Researcher: The target is a bacterial SH3 domain-containing protein: MKRALLTTTLAAAAAIALAPAASAGTVHEICAQDLYVRTQPAGVIIGTLYRGDHFELSRYSPSGDWAEGYAMGHVNQRGWIQAGWFC

The starting minibinder is: GPPSPPPPGWSPEWQQLNDLMDQANRLIGRDPEEARRILRRALRLARKMKNPGRRADMLDAIEVAMRAAQ

The predicted pose of the binder on its target:
């Protein structure tokens, strides 16, 4: 349970609270067939997301080519992916 | 399955740099001297990049990889 659970539109799905990466990022679905999760932009591959996995976006790299956030699905940790694969 | 194709809008130069980074990153643990050689090549190309965001992303990525390859 997050402390910011109530300031959202509470949308019945939604939720509530407070940490650095927890500037409430939007949860996106991944529509790429495969998408590497990496330690940093152009960094070491630490896992793979697949179509239908999710990613809670925190920020983009300066170029906008890389997104940092929390991967959810076949990988369940923070990391970097190539941008452009949200649906 | 196979890795995703590069996103639309990546120039050949940007693809080349990202490929060099993948090559170097695979070698950091087992051949750090070769990884460093590849990273120096990537650094020369990155310094010539006209796009300032891509240049910044790549210079930072190279610095991190160089530290890991020491």
């Amino acid at each position: 349970m997050k402390r910011a659970l109530l300031t959202t539109t509470l949308a019945a799905a939604a939720a509530i609270a407070l940490a650095p990466a927890a500037s409430a990022g939007t949860v996106h679905e991944i529509c790429a067939q495969d998408l590497y999760v990496r330690t940093q932009p152009a960094g070491v591959i630490i896992g793979t997301l697949y179509r239908g996995d999710h990613f809670e976006l925190s920020r983009y790299s300066p170029s906008g080519d890389w997104a940092e956030g929390y991967a959810m699905g076949h990988v369940n940790q923070r990391g970097w992916i190539q941008a452009g694969w949200f649906c | 399955g196979p890795p995703s194709p590069p996103p639309p809008g990546w120039s050949p130069e940007w693809q080349q740099l990202n490929d060099l980074m993948d090559q170097a990153n695979r070698l950091i643990g087992r051949d750090p001297e070769e990884a460093r050689r590849i990273l120096r090549r990537a650094l020369r190309l990155a310094r010539k990049m006209k796009n300032p965001g891509r240049r910044a992303d790549m210079l930072d990525a190279i610095e991190v990889a160089m530290r890991a390859a020491q």

Modeller: All structures and binding effects here are computed, with nothing measured in an assay.

Researcher: What does p.Trp14Arg + p.Asn18Asp do to the binder?

Modeller: Computed binding goes down sharply, and no reliable complex emerges. In binder helix 1, Trp14 originally hydrogen-bonds to target Asp65, while Asn18 grazes target Ala42 and Trp66. Losing the indole or placing a charge beside nonpolar groups could each be responsible. The starting design remains the baseline.

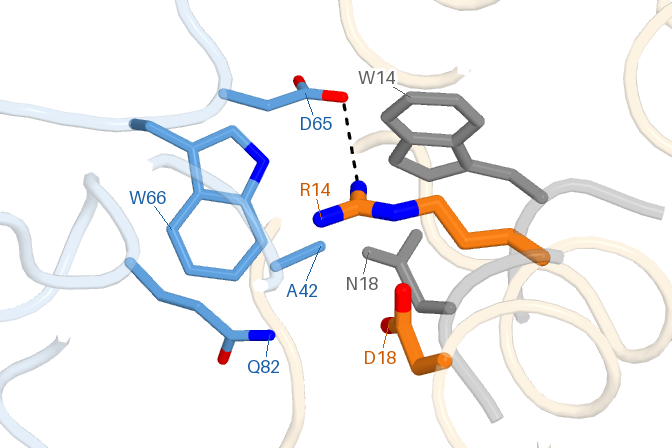
Binder p.Trp14Arg + p.Asn18Asp, with old side chains gray, new ones orange, and target Ala42, Asp65, Trp66 and Gln82 blue. Dashes in these pictures mark polar contacts in a single prediction; the text follows the consensus of the predictions, so the two can differ.

Researcher: And p.Gly1Pro + p.Asp57Arg?

Modeller: This candidate is predicted to bind much more weakly, with its placement uncertain. Binder Gly1 only brushes target Asp34, but Asp57, in helix 3, hydrogen-bonds to target Ser61 and Ser63. Arginine cannot accept those bonds as a carboxylate does, making it the likelier cause, though the pair leaves that unproven.

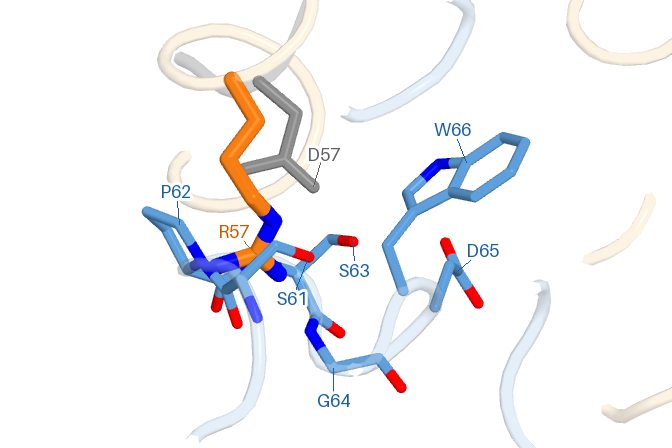
Binder p.Asp57Arg, overlaid on the earlier pose, by target Ser61, Pro62 and Ser63.

Researcher: What about p.Asn25Ala + p.Gly53Thr?

Modeller: Computed binding falls steeply, leaving no trustworthy pose. Binder Asn25, in helix 1, hydrogen-bonds to the backbone of target Ala42 and rests against Val44; alanine's side chain cannot make that bond. Binder Gly53, in helix 3, skims target Pro62 and Ser63, where threonine may be too bulky.

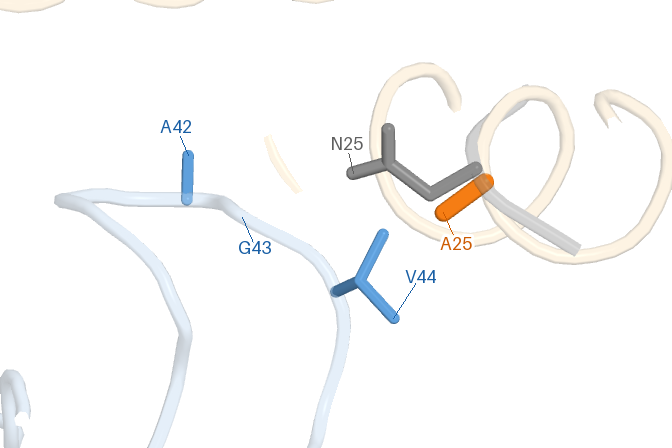
Binder p.Asn25Ala, overlaid on the earlier pose, by target Ala42, Gly43 and Val44.

Researcher: How does p.Asn25His + p.Ala61Val fare?

Modeller: It is predicted to bind more tightly and becomes the baseline. Binder His25 keeps the bond to target Ala42 and lies against both Gly43 and Val44. In helix 3, binder Val61 nestles against target Gln40 and Ala42, which alanine hardly reaches. Together they seem to cover this target loop more fully.

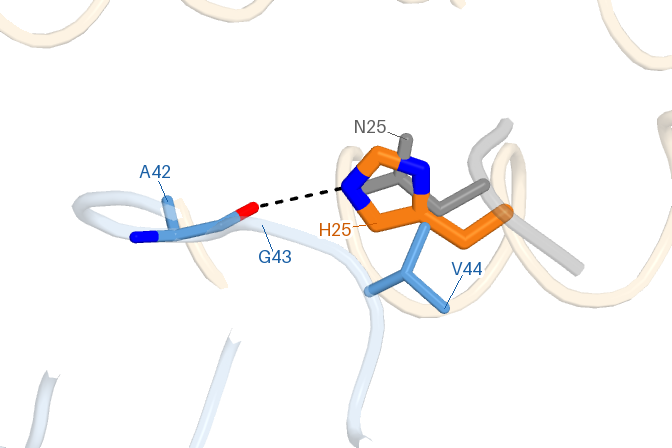
Binder p.Asn25His beside target Ala42, Gly43 and Val44.

Researcher: What happens with p.Val64Ala?

Modeller: Computed binding goes far down, so valine stays. Either side chain at this helix 3 position only grazes target Gln40, and the candidate even gains contacts with target Pro62 and Ser63 elsewhere. The contacts do not explain the loss.

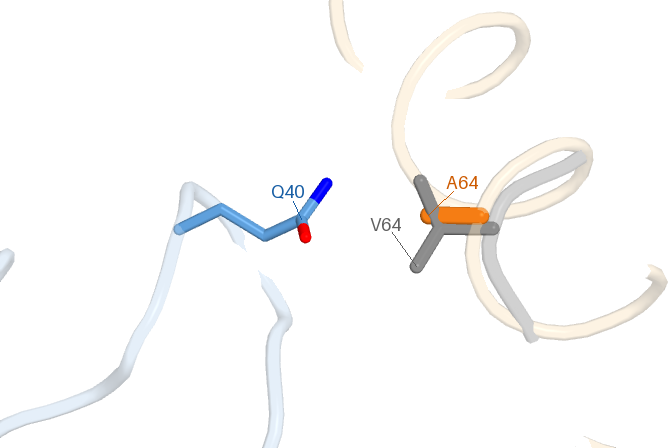
Binder p.Val64Ala beside target Gln40.

Researcher: And the reversion p.Val61Ala?

Modeller: It is predicted to bind far more weakly than the baseline. Packing against target Gln40 and Ala42 dwindles to a light touch, and binder Asp57 shifts from target Pro41 toward Pro62. Because binder His25 remains, this isolates the value of Val61, whose branched side chain probably fills space that alanine leaves empty.

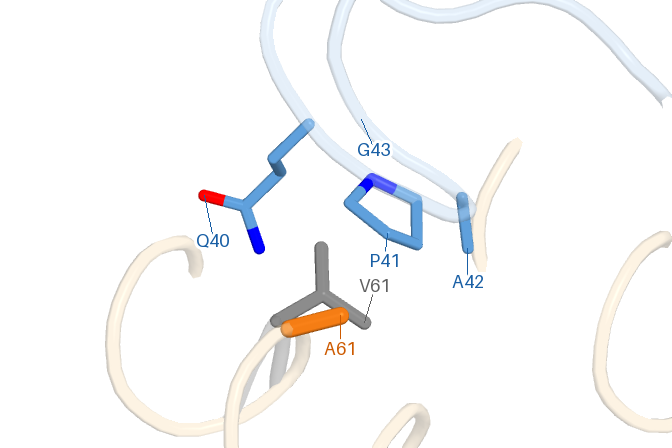
Binder p.Val61Ala beside target Gln40, Pro41 and Ala42.

Researcher: What does p.Gly53Ala do?

Modeller: Computed binding drops heavily. The added methyl presses on target Pro62 and Ser63, but binder Trp14 loses its bond to target Asp65, and binder Arg54 and Asp57 lose packing. I infer that even a small side chain here wedges the surfaces apart, so a new local contact costs others.

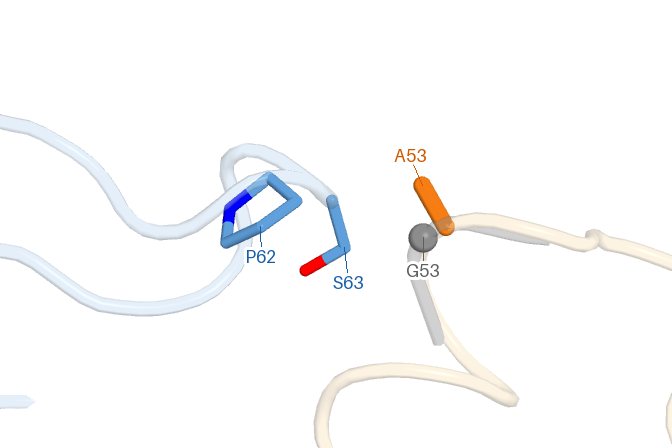
Binder p.Gly53Ala beside target Pro62 and Ser63.

Researcher: How about p.Pro7Leu + p.Met21Arg?

Modeller: Much weaker binding is predicted, without a dependable pose. In the baseline, the binder's loop residue Pro7 brushes target Gln82, Ala83 and Trp85, and Met21 in helix 1 sits against target Ala42. Leucine may loosen the loop, or arginine may put charge against a methyl group; their effects cannot be separated.

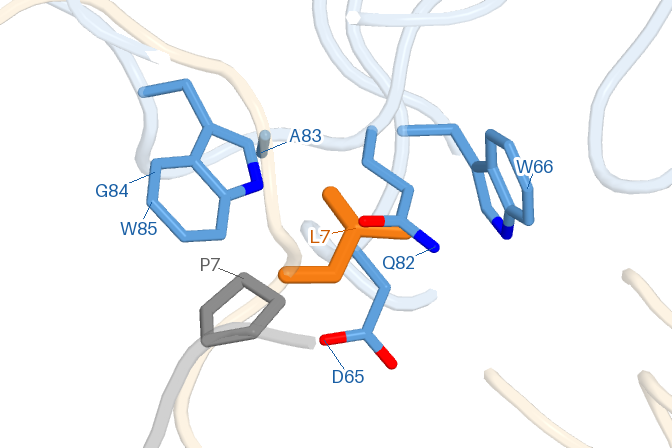
Binder p.Pro7Leu, overlaid on the earlier pose, by target Gln82, Ala83 and Trp85.

Researcher: What comes of p.Ser4Glu + p.Ala56Gln?

Modeller: Computed binding goes up, and both mutations join the baseline. In the binder's N-terminal loop, Ser4 hydrogen-bonds to target Asp34. The longer Glu4 instead lies along target Leu35, Tyr36 and Gln82, bonds to the Tyr36 backbone and forms a salt bridge with target Arg38. In helix 3, binder Gln56 settles against target Pro62, which alanine only skims. Either mutation could carry the gain.

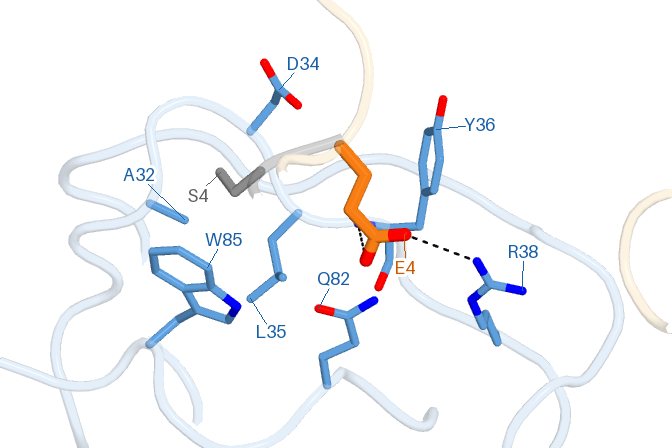
Binder p.Ser4Glu beside target Asp34, Tyr36, Arg38 and Gln82.

Researcher: And p.Gly53Asn + p.Gln56Gly?

Modeller: The pair is predicted to bind much more weakly. Binder Asn53 gains a hydrogen bond to the backbone of target Pro62, while Gly56 gives up its predecessor's packing there. Binder Trp14, Met21 and Arg54 all lose contacts. That resembles alanine at position 53 and suggests crowding, although the new glycine may also destabilize the helix.

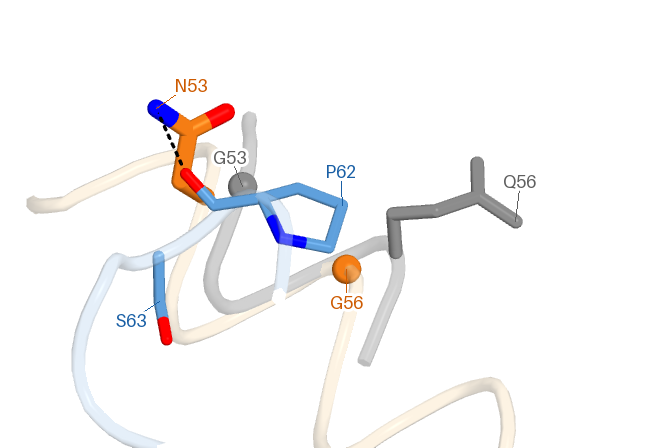
Binder p.Gly53Asn + p.Gln56Gly beside target Pro62 and Ser63.

Researcher: What about p.Glu4His?

Modeller: Computed binding is essentially unchanged, and glutamate stays. Histidine still leans on target Tyr36 but lacks the backbone bond and the salt bridge to target Arg38. Those polar contacts therefore appear dispensable at this position.

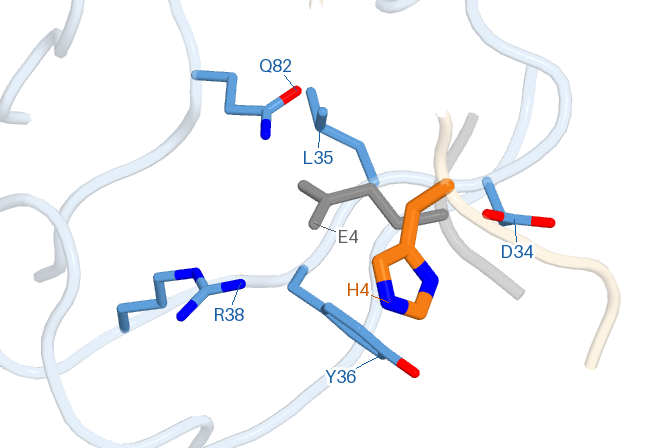
Binder p.Glu4His beside target Tyr36, Arg38 and Gln82.

Researcher: How does p.Asp22Ser compare?

Modeller: Predicted binding is far weaker, and the complex becomes uncertain. Binder Asp22, in helix 1, forms a salt bridge with target Arg38 that short, neutral serine cannot replace. This single mutation suggests that Asp22 is a more important partner for that arginine than binder Glu4 is.

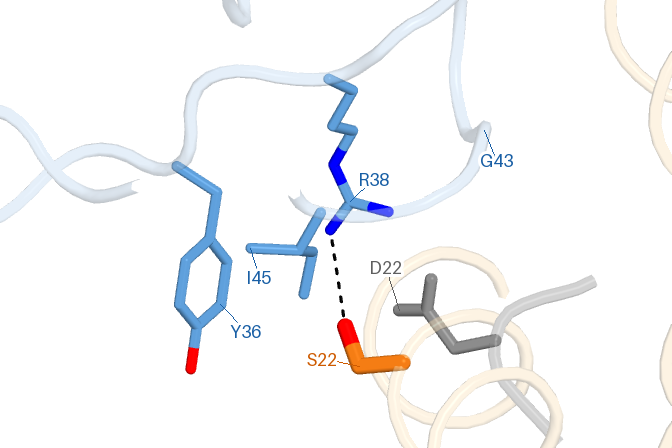
Binder p.Asp22Ser beside target Tyr36 and Arg38.

Researcher: And p.Met49Leu?

Modeller: This candidate is predicted to bind more tightly and becomes the baseline. The position lies in a binder loop, where neither side chain makes lasting contact with the target. Leucine might steady the binder's own fold, but the contacts offer no explanation.

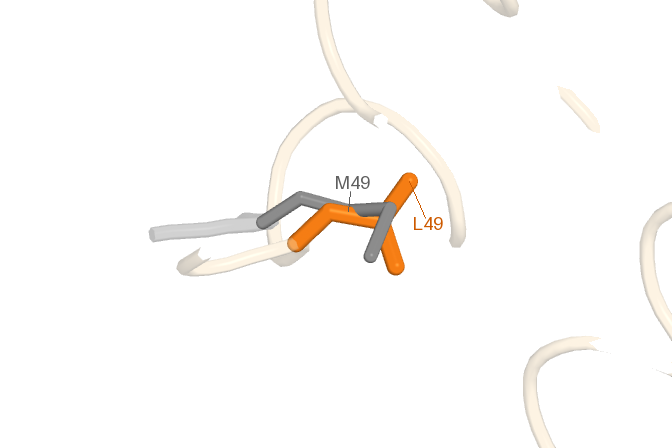
Binder p.Met49Leu, with no target residue near enough to draw.

Researcher: What does p.Glu4Asp do?

Modeller: Computed binding goes down. Aspartate keeps the charge but is one methylene shorter, and it loses glutamate's hold on target Leu35, Tyr36, Arg38 and Gln82. Since histidine is tolerated, reaching the target strand around Tyr36 probably matters more than being acidic.

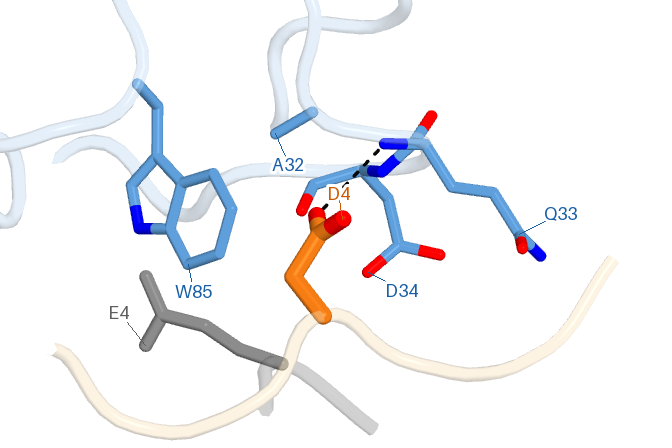
Binder p.Glu4Asp, with the old binder overlaid on the new pose, by target Gln33, Asp34 and Trp85.

Researcher: How about p.Glu4Asn + p.Asn18Arg?

Modeller: It is predicted to bind far more weakly, and no convincing pose is found. Asparagine, like aspartate, may be too short to retain glutamate's contacts. Binder Arg18 would also bring a long, charged side chain to where Asn18 just meets target Ala42 and Trp66. Either mutation could be at fault.

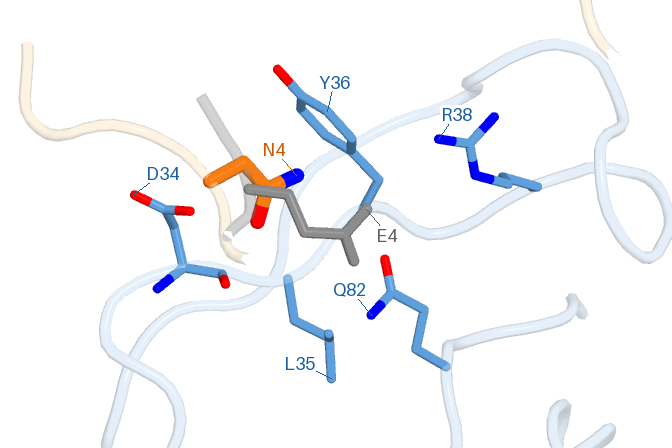
Binder p.Glu4Asn beside target Tyr36, Arg38 and Gln82.

Researcher: What happens with p.Pro3Ile?

Modeller: Computed binding holds about level, so the baseline keeps proline. This binder loop position trades a glancing contact with target Tyr36 for one with target Asp34, and neither seems to contribute much.

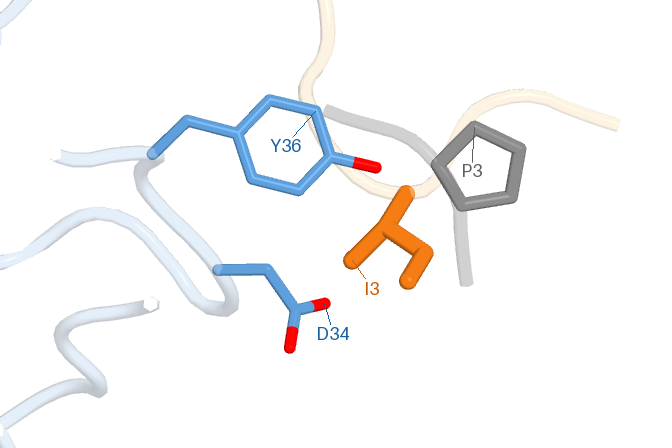
Binder p.Pro3Ile beside target Asp34 and Tyr36.

Researcher: And p.Asp57Tyr?

Modeller: Computed binding plunges, with no reliable placement. Binder Asp57 fits against target Pro41 and hydrogen-bonds to target Ser61 and Ser63, including the latter's backbone. A compact carboxylate suits that cluster of donors, whereas tyrosine, like arginine earlier, probably neither fits nor reproduces the bonds.

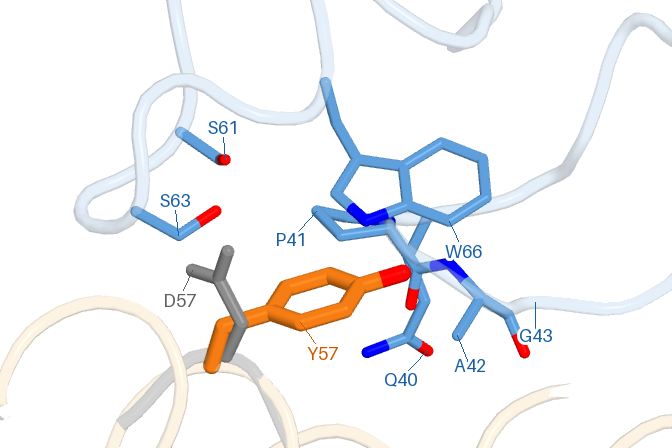
Binder p.Asp57Tyr, overlaid on the earlier pose, by target Pro41, Ser61 and Ser63.

Researcher: What about p.Arg54Tyr?

Modeller: The candidate is predicted to bind more weakly. Binder Arg54, in helix 3, rests on target Ser63 and forms a salt bridge with Asp65; tyrosine contacts target Ala42 instead. The pose shifts, so helix 1 gains contacts along target Ala42 to Val44 while binder Glu4 and Pro7 lose contacts with target Gln82. The charge pair may help hold the binder in register.

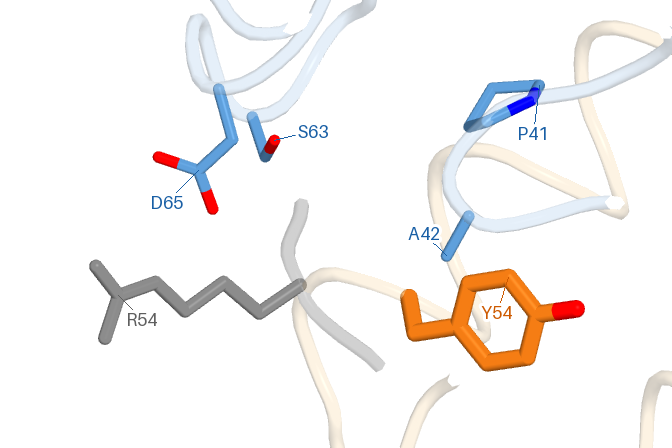
Binder p.Arg54Tyr beside target Ala42, Ser63 and Asp65.

Researcher: How does p.Asn18His fare?

Modeller: Computed binding goes up, and the mutation is kept. Where asparagine only grazes target Ala42 and Trp66, histidine fits against both and hydrogen-bonds to Trp66, although binder Trp10 loses its packing there. A flat, largely neutral ring may suit this site better than aspartate or arginine, though those appear only in paired mutations.

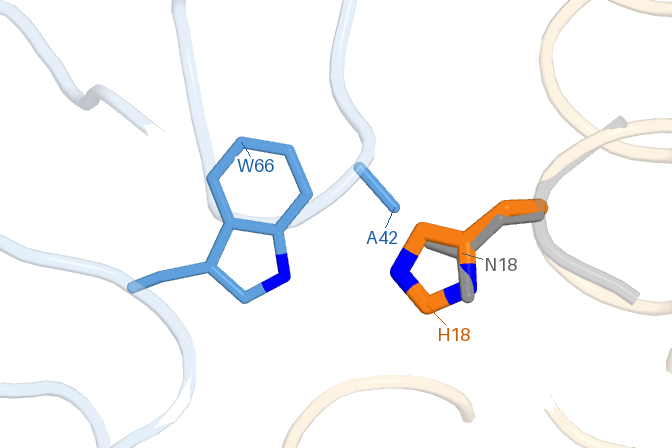
Binder p.Asn18His beside target Ala42 and Trp66.

Researcher: Which design is best overall?

Modeller: The one carrying p.Ser4Glu + p.Asn18His + p.Asn25His + p.Met49Leu + p.Ala56Gln + p.Ala61Val. It is predicted to bind far more tightly than the start, with a confidently modelled interface. Its sequence is: GPPEPPPPGWSPEWQQLHDLMDQAHRLIGRDPEEARRILRRALRLARKLKNPGRRQDMLDVIEVAMRAAQ

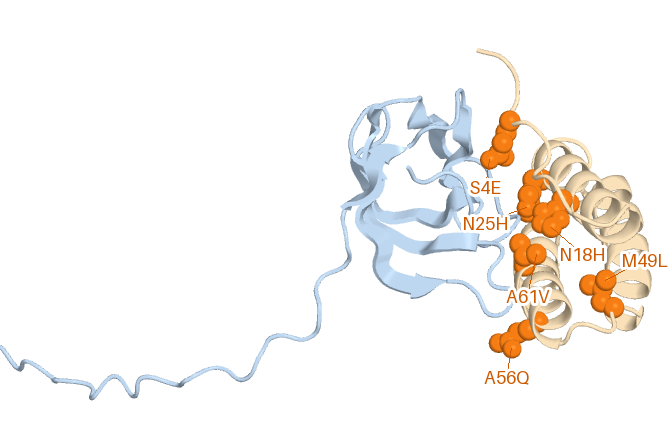
The whole final complex, with the target pale blue, the binder pale orange and the changed side chains as orange spheres.

Researcher: What does this target want from a binder?

Modeller: The predictions favor close packing around the target loop from Gln40 to Val44, held in place by polar anchors. Those anchors are binder Asp22 facing target Arg38, binder Asp57 facing target Ser61 and Ser63, and binder Arg54 facing target Asp65. Binder Trp14 also bonds to that aspartate, though its contribution is not isolated.

For packing, they favor branched, nonpolar Val61 against target Gln40 and Ala42, and a hydrogen-bonding ring, His18, against target Trp66. Binder position 4 seems to need enough reach to meet target Tyr36, as glutamate or histidine has. Binder His25 and Gln56 add packing but arrive only in paired mutations, while Val64 and Leu49 are favored for reasons the contacts leave open.

The predictions argue against replacing the charged anchors, shortening binder positions 4, 61 or 64, or giving binder Gly53 a side chain, since room beside target Pro62 and Ser63 appears to let the rest of the interface close.